The surface that the binder covered on its target, a bacterial RelE/ParE family toxin of a type II toxin-antitoxin system, centred on the end of a helix and the loop that followed it. It combined nonpolar side chains and exposed backbone groups, with charged residues at its edge.

Target sequence: MKVKFSKNSVKFLNSLSDKEREKIRQKLKELVSAIEVSGLIPFRELDIKNLKGDWKGFLRFRIGKIRLIFKINIEDDELMIYEIDYRGGVYK

The starting design, a helical minibinder of 63 residues: MLSKEERKRELKKLFGINVRKYRKARRAGGEEARRLEAKARKLWKEMKKVFTPKELQEMMLEM

Backbone model:
Amino acid sequence: MKVKFSKNSVKFLNSLSDKEREKIRQKLKELVSAIEVSGLIPFRELDIKNLKGDWKGFLRFRIGKIRLIFKINIEDDELMIYEIDYRGGVYK
Amino acid sequence: MLSKEERKRELKKLFGINVRKYRKARRAGGEEARRLEAKARKLWKEMKKVFTPKELQEMMLEM
């Protein structure tokens, strides 16, 4: 399963430290492995939740202070990252 | 023996039941959640043999 990033997500990633990028990479690898092996999303283990309302079908992944919004496309064997930002839109 | 269509129907049923149980058990964590995850791994392996990727995605979305 390949991980793809929106243009906005790539821009945000480029603004992060090497340590933050590596942490995101490792967590995404864990998520992809779980999906490929079991078809289950490890909601509790990786702090993932389903989004509601206008974002129905999207998932939120919290990694430290960072929030990732993504969707799974099994047909294309792809995990697409739509947004990456700091949680709650509050920067400290 | 089960036909291909009967096999697919049975796998979809078993996976659906297991996902619902897993979603409930994951709140508490522990051995039950791990057991249901292991069962999901076995079912998913078999499902990938008989379902198309599009069908697999539809089943995941329906949960």
């Amino acid at each position: 399963m390949k991980v793809k990033f929106s243009k906005n997500s790539v821009k945000f990633l480029n603004s992060l430290s090497d340590k933050e990028r590596e942490k995101i990479r490792q967590k995404l690898k864990e998520l992809v492995s779980a999906i490929e092996v079991s078809g289950l999303i490890p909601f509790r283990e990786l702090d993932i939740k389903n989004l509601k309302g206008d974002w129905k079908g999207f998932l939120r992944f919290r990694i430290g202070k960072i929030r990732l919004i993504f969707k799974i496309n099994i047909e294309d064997d792809e995990l697409m990252i739509y947004e990456i930002d700091y949680r709650g839109g509050v920067y400290k | 023996m089960l036909s291909k269509e009967e096999r697919k129907r049975e796998l979809k049923k078993l996976f659906g039941i297991n996902v619902r149980k897993y979603r409930k058990a994951r709140r508490a964590g522990g051995e039950e959640a791990r057991r249901l995850e292991a069962k999901a791994r076995k079912l998913w392996k078999e499902m990938k043999k008989v379902f198309t990727p599009k069908e697999l995605q539809e089943m995941m979305l329906e949960m």

All structures and effects described here were computed rather than measured, with each predicted complex judged at its interface. Every mutant was made from, and compared with, the best design up to that point, called the reference.

## Mutant 1: Lys21→Arg

Carrying Lys21→Arg in helix 1, the binder was predicted to bind the target about as before. The substitution kept a long, positive side chain. Neither the starting design nor the mutant could be placed reliably on the target, so no contacts could be assigned, and the starting design remained the reference.

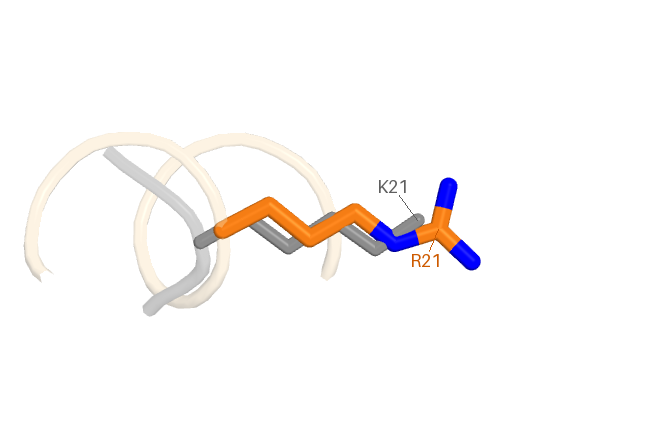
Lys21→Arg, with the old side chain gray and the new one orange; target residues, blue in the close-ups, were too distant to be drawn here. Dashes in these pictures mark polar contacts in a single prediction; the text counts only contacts that most of the models share.

## Mutant 2: Phe15→Ile, Lys54→Arg, Gln57→Asn

The mutant with Phe15→Ile, Lys54→Arg and Gln57→Asn was expected to bind less tightly than the reference. Helix 1 traded a ring for a branched side chain, while helix 3 kept its charge and had an amide side chain shortened. With no dependable pose and all three changed together, the loss could not be traced to any one of them.

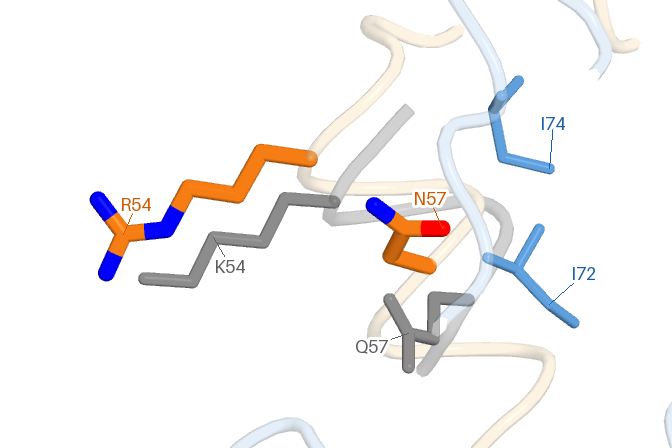
Gln57→Asn and Lys54→Arg with target Ile72 and Ile74, the reference overlaid on the mutant's pose.

## Mutant 3: Lys49→Ala

For Lys49→Ala, computed binding was essentially unaltered. Helix 2 lost a positive charge and gained a small, helix-favoring residue, but the binder's placement stayed uncertain and the substitution was not kept.

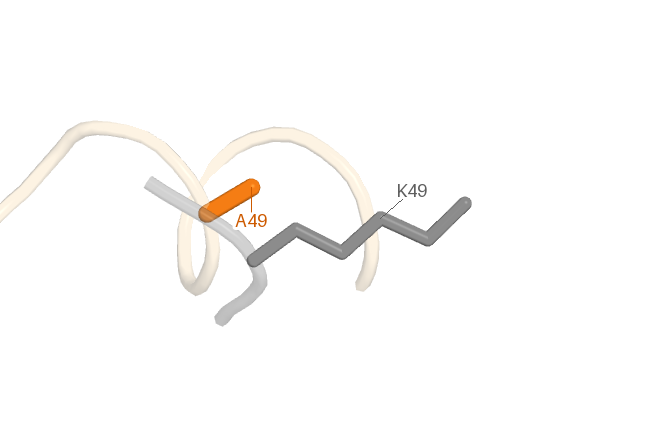
Lys49→Ala, with no target residue near enough to be drawn.

## Mutant 4: Trp44→Glu

With Trp44→Glu, the modelled interaction was undermined. A large aromatic side chain in helix 2 gave way to a smaller, negative one. Lost nonpolar surface may have been responsible, although neither pose was certain enough to show this.

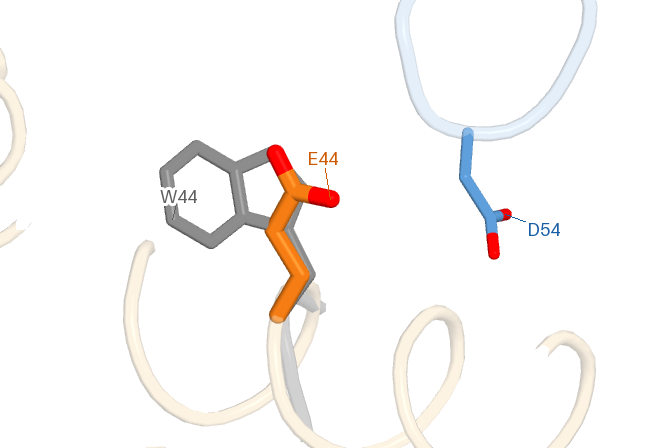
Trp44→Glu with target Asp54, the reference overlaid on the mutant's pose.

## Mutant 5: Arg41→Met

As a variant of the reference, Arg41→Met was predicted to be about equally effective. Exchanging a charged side chain in helix 2 for a flexible, nonpolar one left the binding mode unresolved, and arginine was retained.

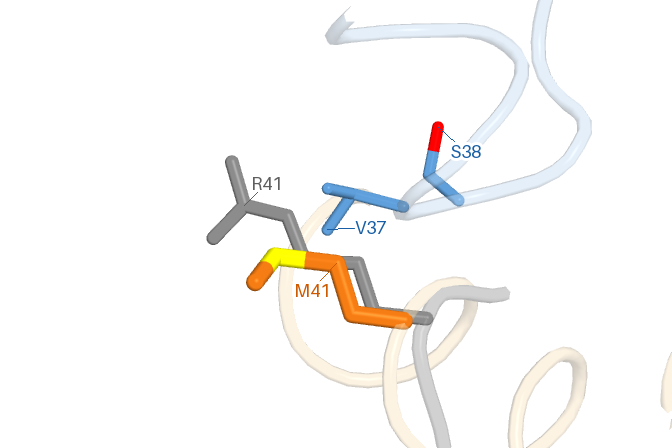
Arg41→Met with target Val37 and Ser38.

## Mutant 6: Leu56→Trp

Applied to this binder, Leu56→Trp was predicted to be detrimental to binding. The bulky indole may have been hard to accommodate on helix 3, but there were no trustworthy contacts against which to check that inference.

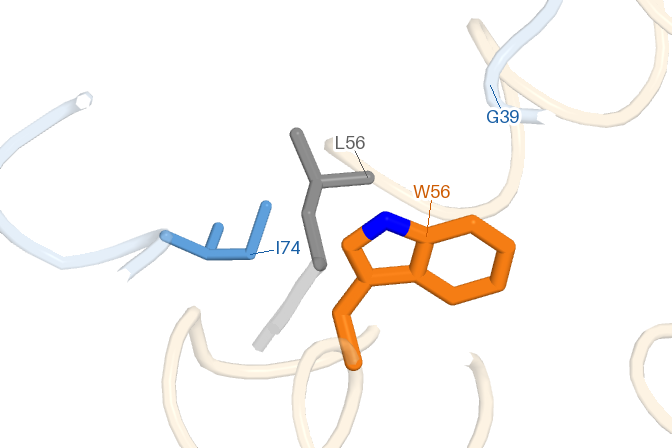
Leu56→Trp with target Gly39 and Ile74.

## Mutant 7: Ala40→Gln, Arg41→Gln, Met60→Tyr

Carrying Ala40→Gln, Arg41→Gln and Met60→Tyr, the binder was computed to engage the target about as readily as before. Neutral amides entered helix 2 and an aromatic ring entered helix 3, without settling the pose. Opposing effects could have cancelled, and none of the substitutions was kept.

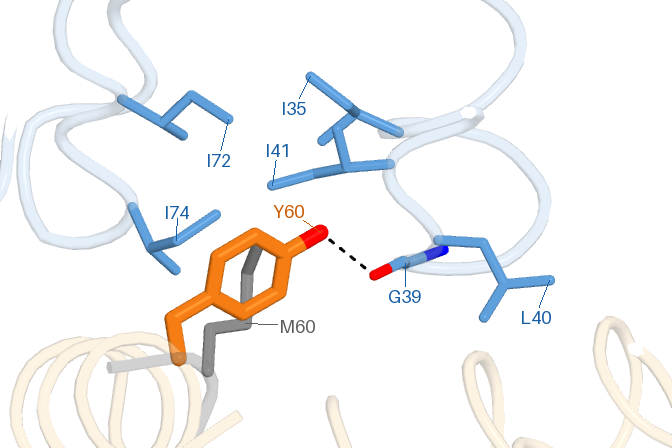
Met60→Tyr with target Ile35, Gly39, Leu40, Ile41, Ile72 and Ile74.

## Mutant 8: Tyr22→Gln

The Tyr22→Gln mutant was expected to bind about as well as the reference. Helix 1 lost an aromatic ring, but a tie between two designs of uncertain placement said little about that ring's value in a well-defined interface. Tyrosine stayed.

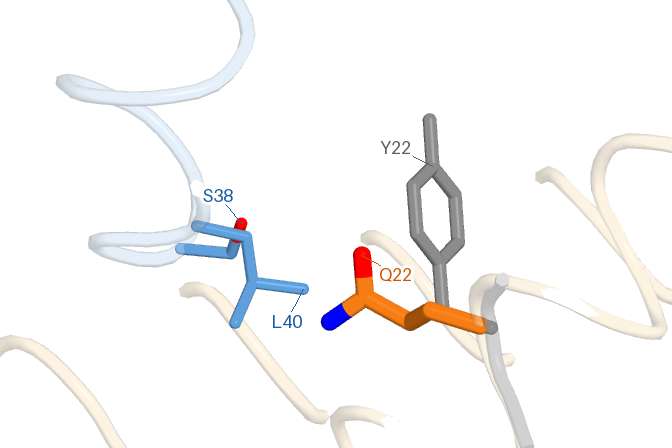
Tyr22→Gln with target Ser38 and Leu40, the reference overlaid on the mutant's pose.

## Mutant 9: Trp44→Ile

For Trp44→Ile, computed binding was weaker, and the pose was again unresolved. Since both charged glutamate and nonpolar isoleucine fell short here, hydrophobicity alone seemed insufficient. The size, flat shape or hydrogen-bonding NH of the indole may have mattered.

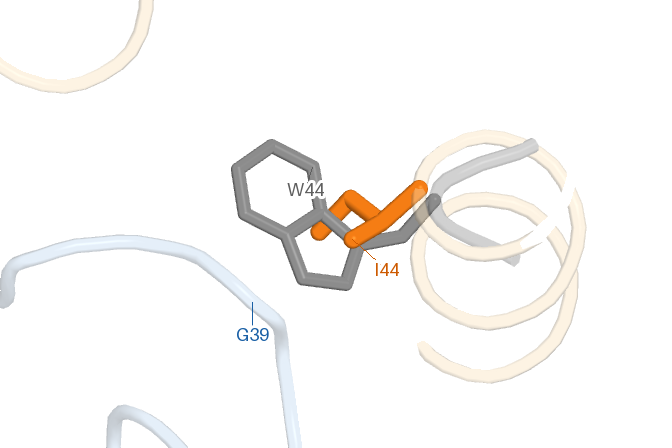
Trp44→Ile with target Gly39, the reference overlaid on the mutant's pose.

## Mutant 10: Met63→Leu

With Met63→Leu, the modelled interaction was largely undisturbed. One nonpolar residue replaced another at the binder's C-terminus, and no reliable pose emerged. The starting design was still the reference.

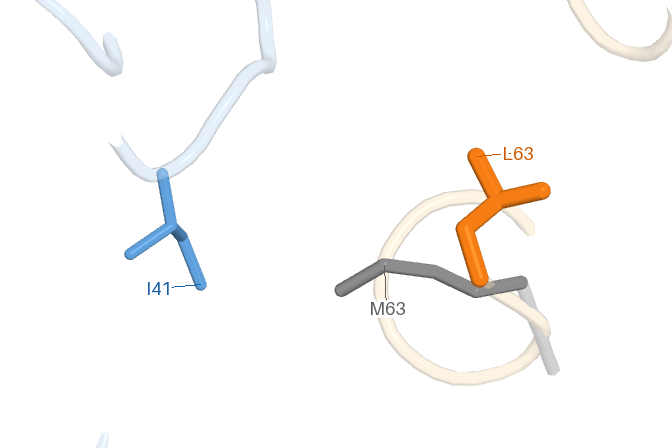
Met63→Leu with target Ile41.

## Mutant 11: Phe15→Met, Arg34→Glu, Lys45→Arg

As a variant of the reference, the mutant combining Phe15→Met, Arg34→Glu and Lys45→Arg was predicted to be a far stronger binder. Previously unresolved, the complex now had a defined pose. Met15 in helix 1 only grazed target Ser38, while Glu34 and Arg45 in helix 2 made no consistent contact with the target.

Such sparse contacts did not explain so large a gain. Flexible methionine may have fitted where a rigid ring could not, or the charge reversal at position 34 may have altered the binder's internal electrostatics, but no substitution was tested alone. All three were carried forward in the new reference.

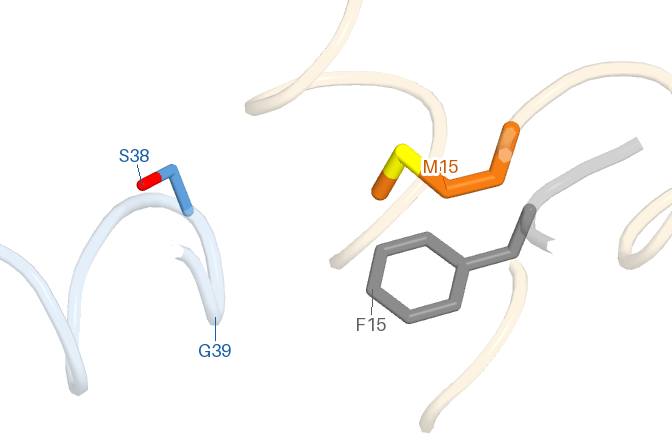
Phe15→Met with target Ser38 and Gly39.

## Mutant 12: Val19→Glu

Applied to this binder, Val19→Glu was predicted to be highly beneficial for binding. Valine in helix 1 had rested against target Leu40, and glutamate did the same. A charged residue can suit such a site because its methylene groups can cover nonpolar surface while its carboxylate reaches water.

The contacts changed elsewhere along the helix. Binder Asn18 gained packing against target Ser38 and a hydrogen bond to its backbone, and binder Tyr22 came to lie against target Ala34. In exchange, binder Arg23 lost its hydrogen bond to the backbone of target Ile41, Arg26 its salt bridge to target Glu45, and Arg27 its packing against target Arg44. This suggested that helix 1 had found a better seat toward the end of the target helix. The mutant became the reference.

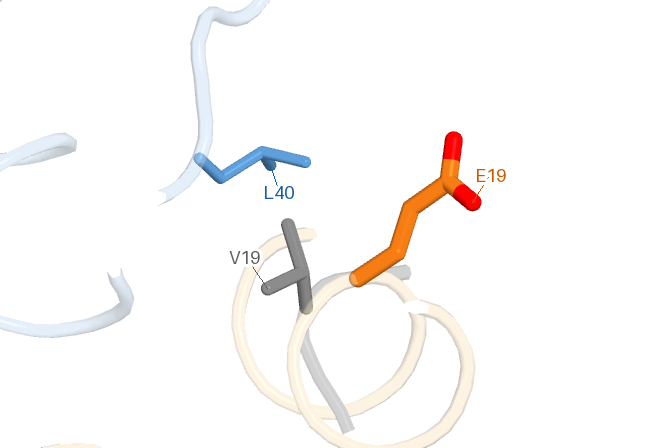
Val19→Glu with target Leu40, the Val19 binder overlaid on the mutant's pose.

## Mutant 13: Met15→Phe, Arg35→Glu, Lys49→Ala

Carrying Met15→Phe, Arg35→Glu and Lys49→Ala, the binder was predicted to bind far less readily. In the reference, Met15 lightly brushed target Gly39, and binder Arg35 and Lys49 had no persistent target partner. The mutant could no longer be placed reliably. The restored ring was a plausible cause, though the charge changes in helix 2 could not be excluded, and the reference stood.

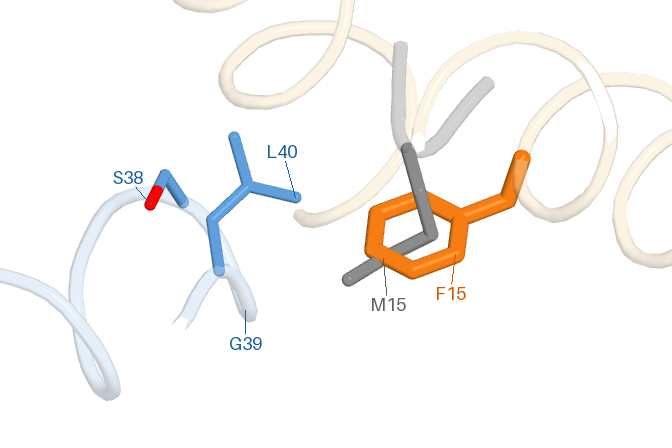
Met15→Phe with target Ser38, Gly39 and Leu40.

## Mutant 14: Met15→Phe, Gly16→Gln, Glu34→Arg

The mutant with Met15→Phe, Gly16→Gln and Glu34→Arg was expected to bind far less tightly than the reference. The defined pose disappeared, although binder Gly16 and Glu34 had not steadily touched the target. Phe15 was shared with mutant 13, strengthening the suspicion that its ring fitted poorly beside the target loop, but the accompanying substitutions again prevented a firm attribution. None was kept.

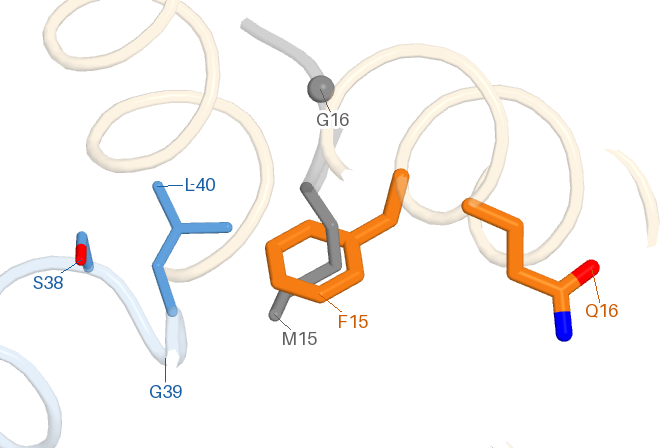
Met15→Phe and Gly16→Gln with target Ser38, Gly39 and Leu40.

## Mutant 15: Glu37→Asp

For Glu37→Asp, computed binding was much weaker. Glu37 in helix 2 had lain against target Val37, whereas the mutant had no dependable pose. Aspartate kept the charge but was one methylene shorter and less favorable to a helix, so reach or helix stability probably mattered. Glutamate was retained.

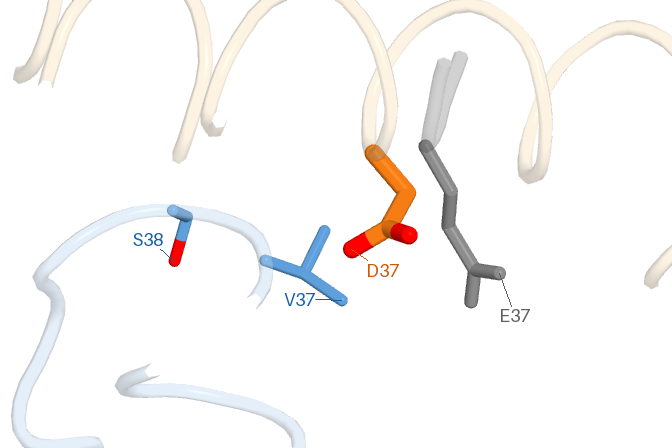
Glu37→Asp with target Val37 and Ser38, the mutant overlaid on the reference pose.

## Mutant 16: Ser3→Thr

With Ser3→Thr, the modelled interaction was severely undermined. Ser3, in the binder's N-terminal loop, had no regular contact with the target, yet the mutant's placement became uncertain. The contacts offered no explanation, and the substitution was dropped.

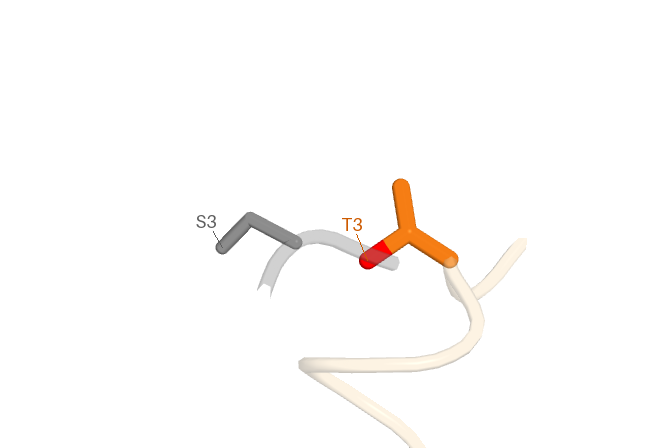
Ser3→Thr, the mutant overlaid on the reference pose, with no target residue near enough to be drawn.

## The resulting design

The best design overall was mutant 12, which differed from the start by Phe15→Met, Val19→Glu, Arg34→Glu and Lys45→Arg. It was predicted to bind far better than the starting design, through a confidently modelled interface.

Final sequence: MLSKEERKRELKKLMGINERKYRKARRAGGEEAERLEAKARKLWREMKKVFTPKELQEMMLEM

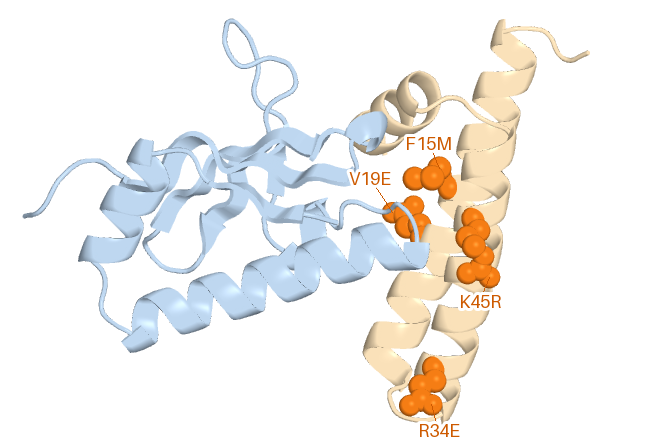
The whole final complex, with the target pale blue, the binder pale orange and the side chains that differ from the start as orange spheres.

On helix 1, the predictions favored glutamate over valine at position 19, beside target Leu40, the only gain traced to a single substitution. Around it, the small amide of Asn18 hydrogen-bonded to the backbone of target Ser38, and aromatic Tyr22 covered target Ala34, Leu40, Pro42 and Glu45. Binder Arg26 leaned on target Glu45, and Arg23 formed a salt bridge with that residue, at the possible cost of lying near the like charge of target Arg44.

On helix 2, they favored the full length of Glu37 against target Val37, and tryptophan at position 44, which in the final complex lay over target Ser38 and Gly39 and hydrogen-bonded to the backbone of target Ile35. Between them, the small Ala40 sat against target Ser38, and Arg41 met target Val37 through packing and a backbone-to-backbone hydrogen bond.

On helix 3, the favored design used the amide of Gln57 to bond with the backbone of target Ile72 and Ile74, and nonpolar Met60 to contact target Ile35, Gly39, Ile41 and Ile74. Binder Pro53 rested on target Glu75, while Leu61 touched target Leu59 and bonded through its backbone to target Asn50. None of these positions was tested singly.

Overall, the predictions favored nonpolar packing around the target's helix end and loop, together with hydrogen bonds to its exposed backbone. They supported keeping Met15, Glu34 and Arg45 as a set. They disfavored aspartate at binder position 37, glutamate or isoleucine at 44, tryptophan at 56, the combinations that restored Phe15 and, for reasons the interface did not reveal, threonine at position 3.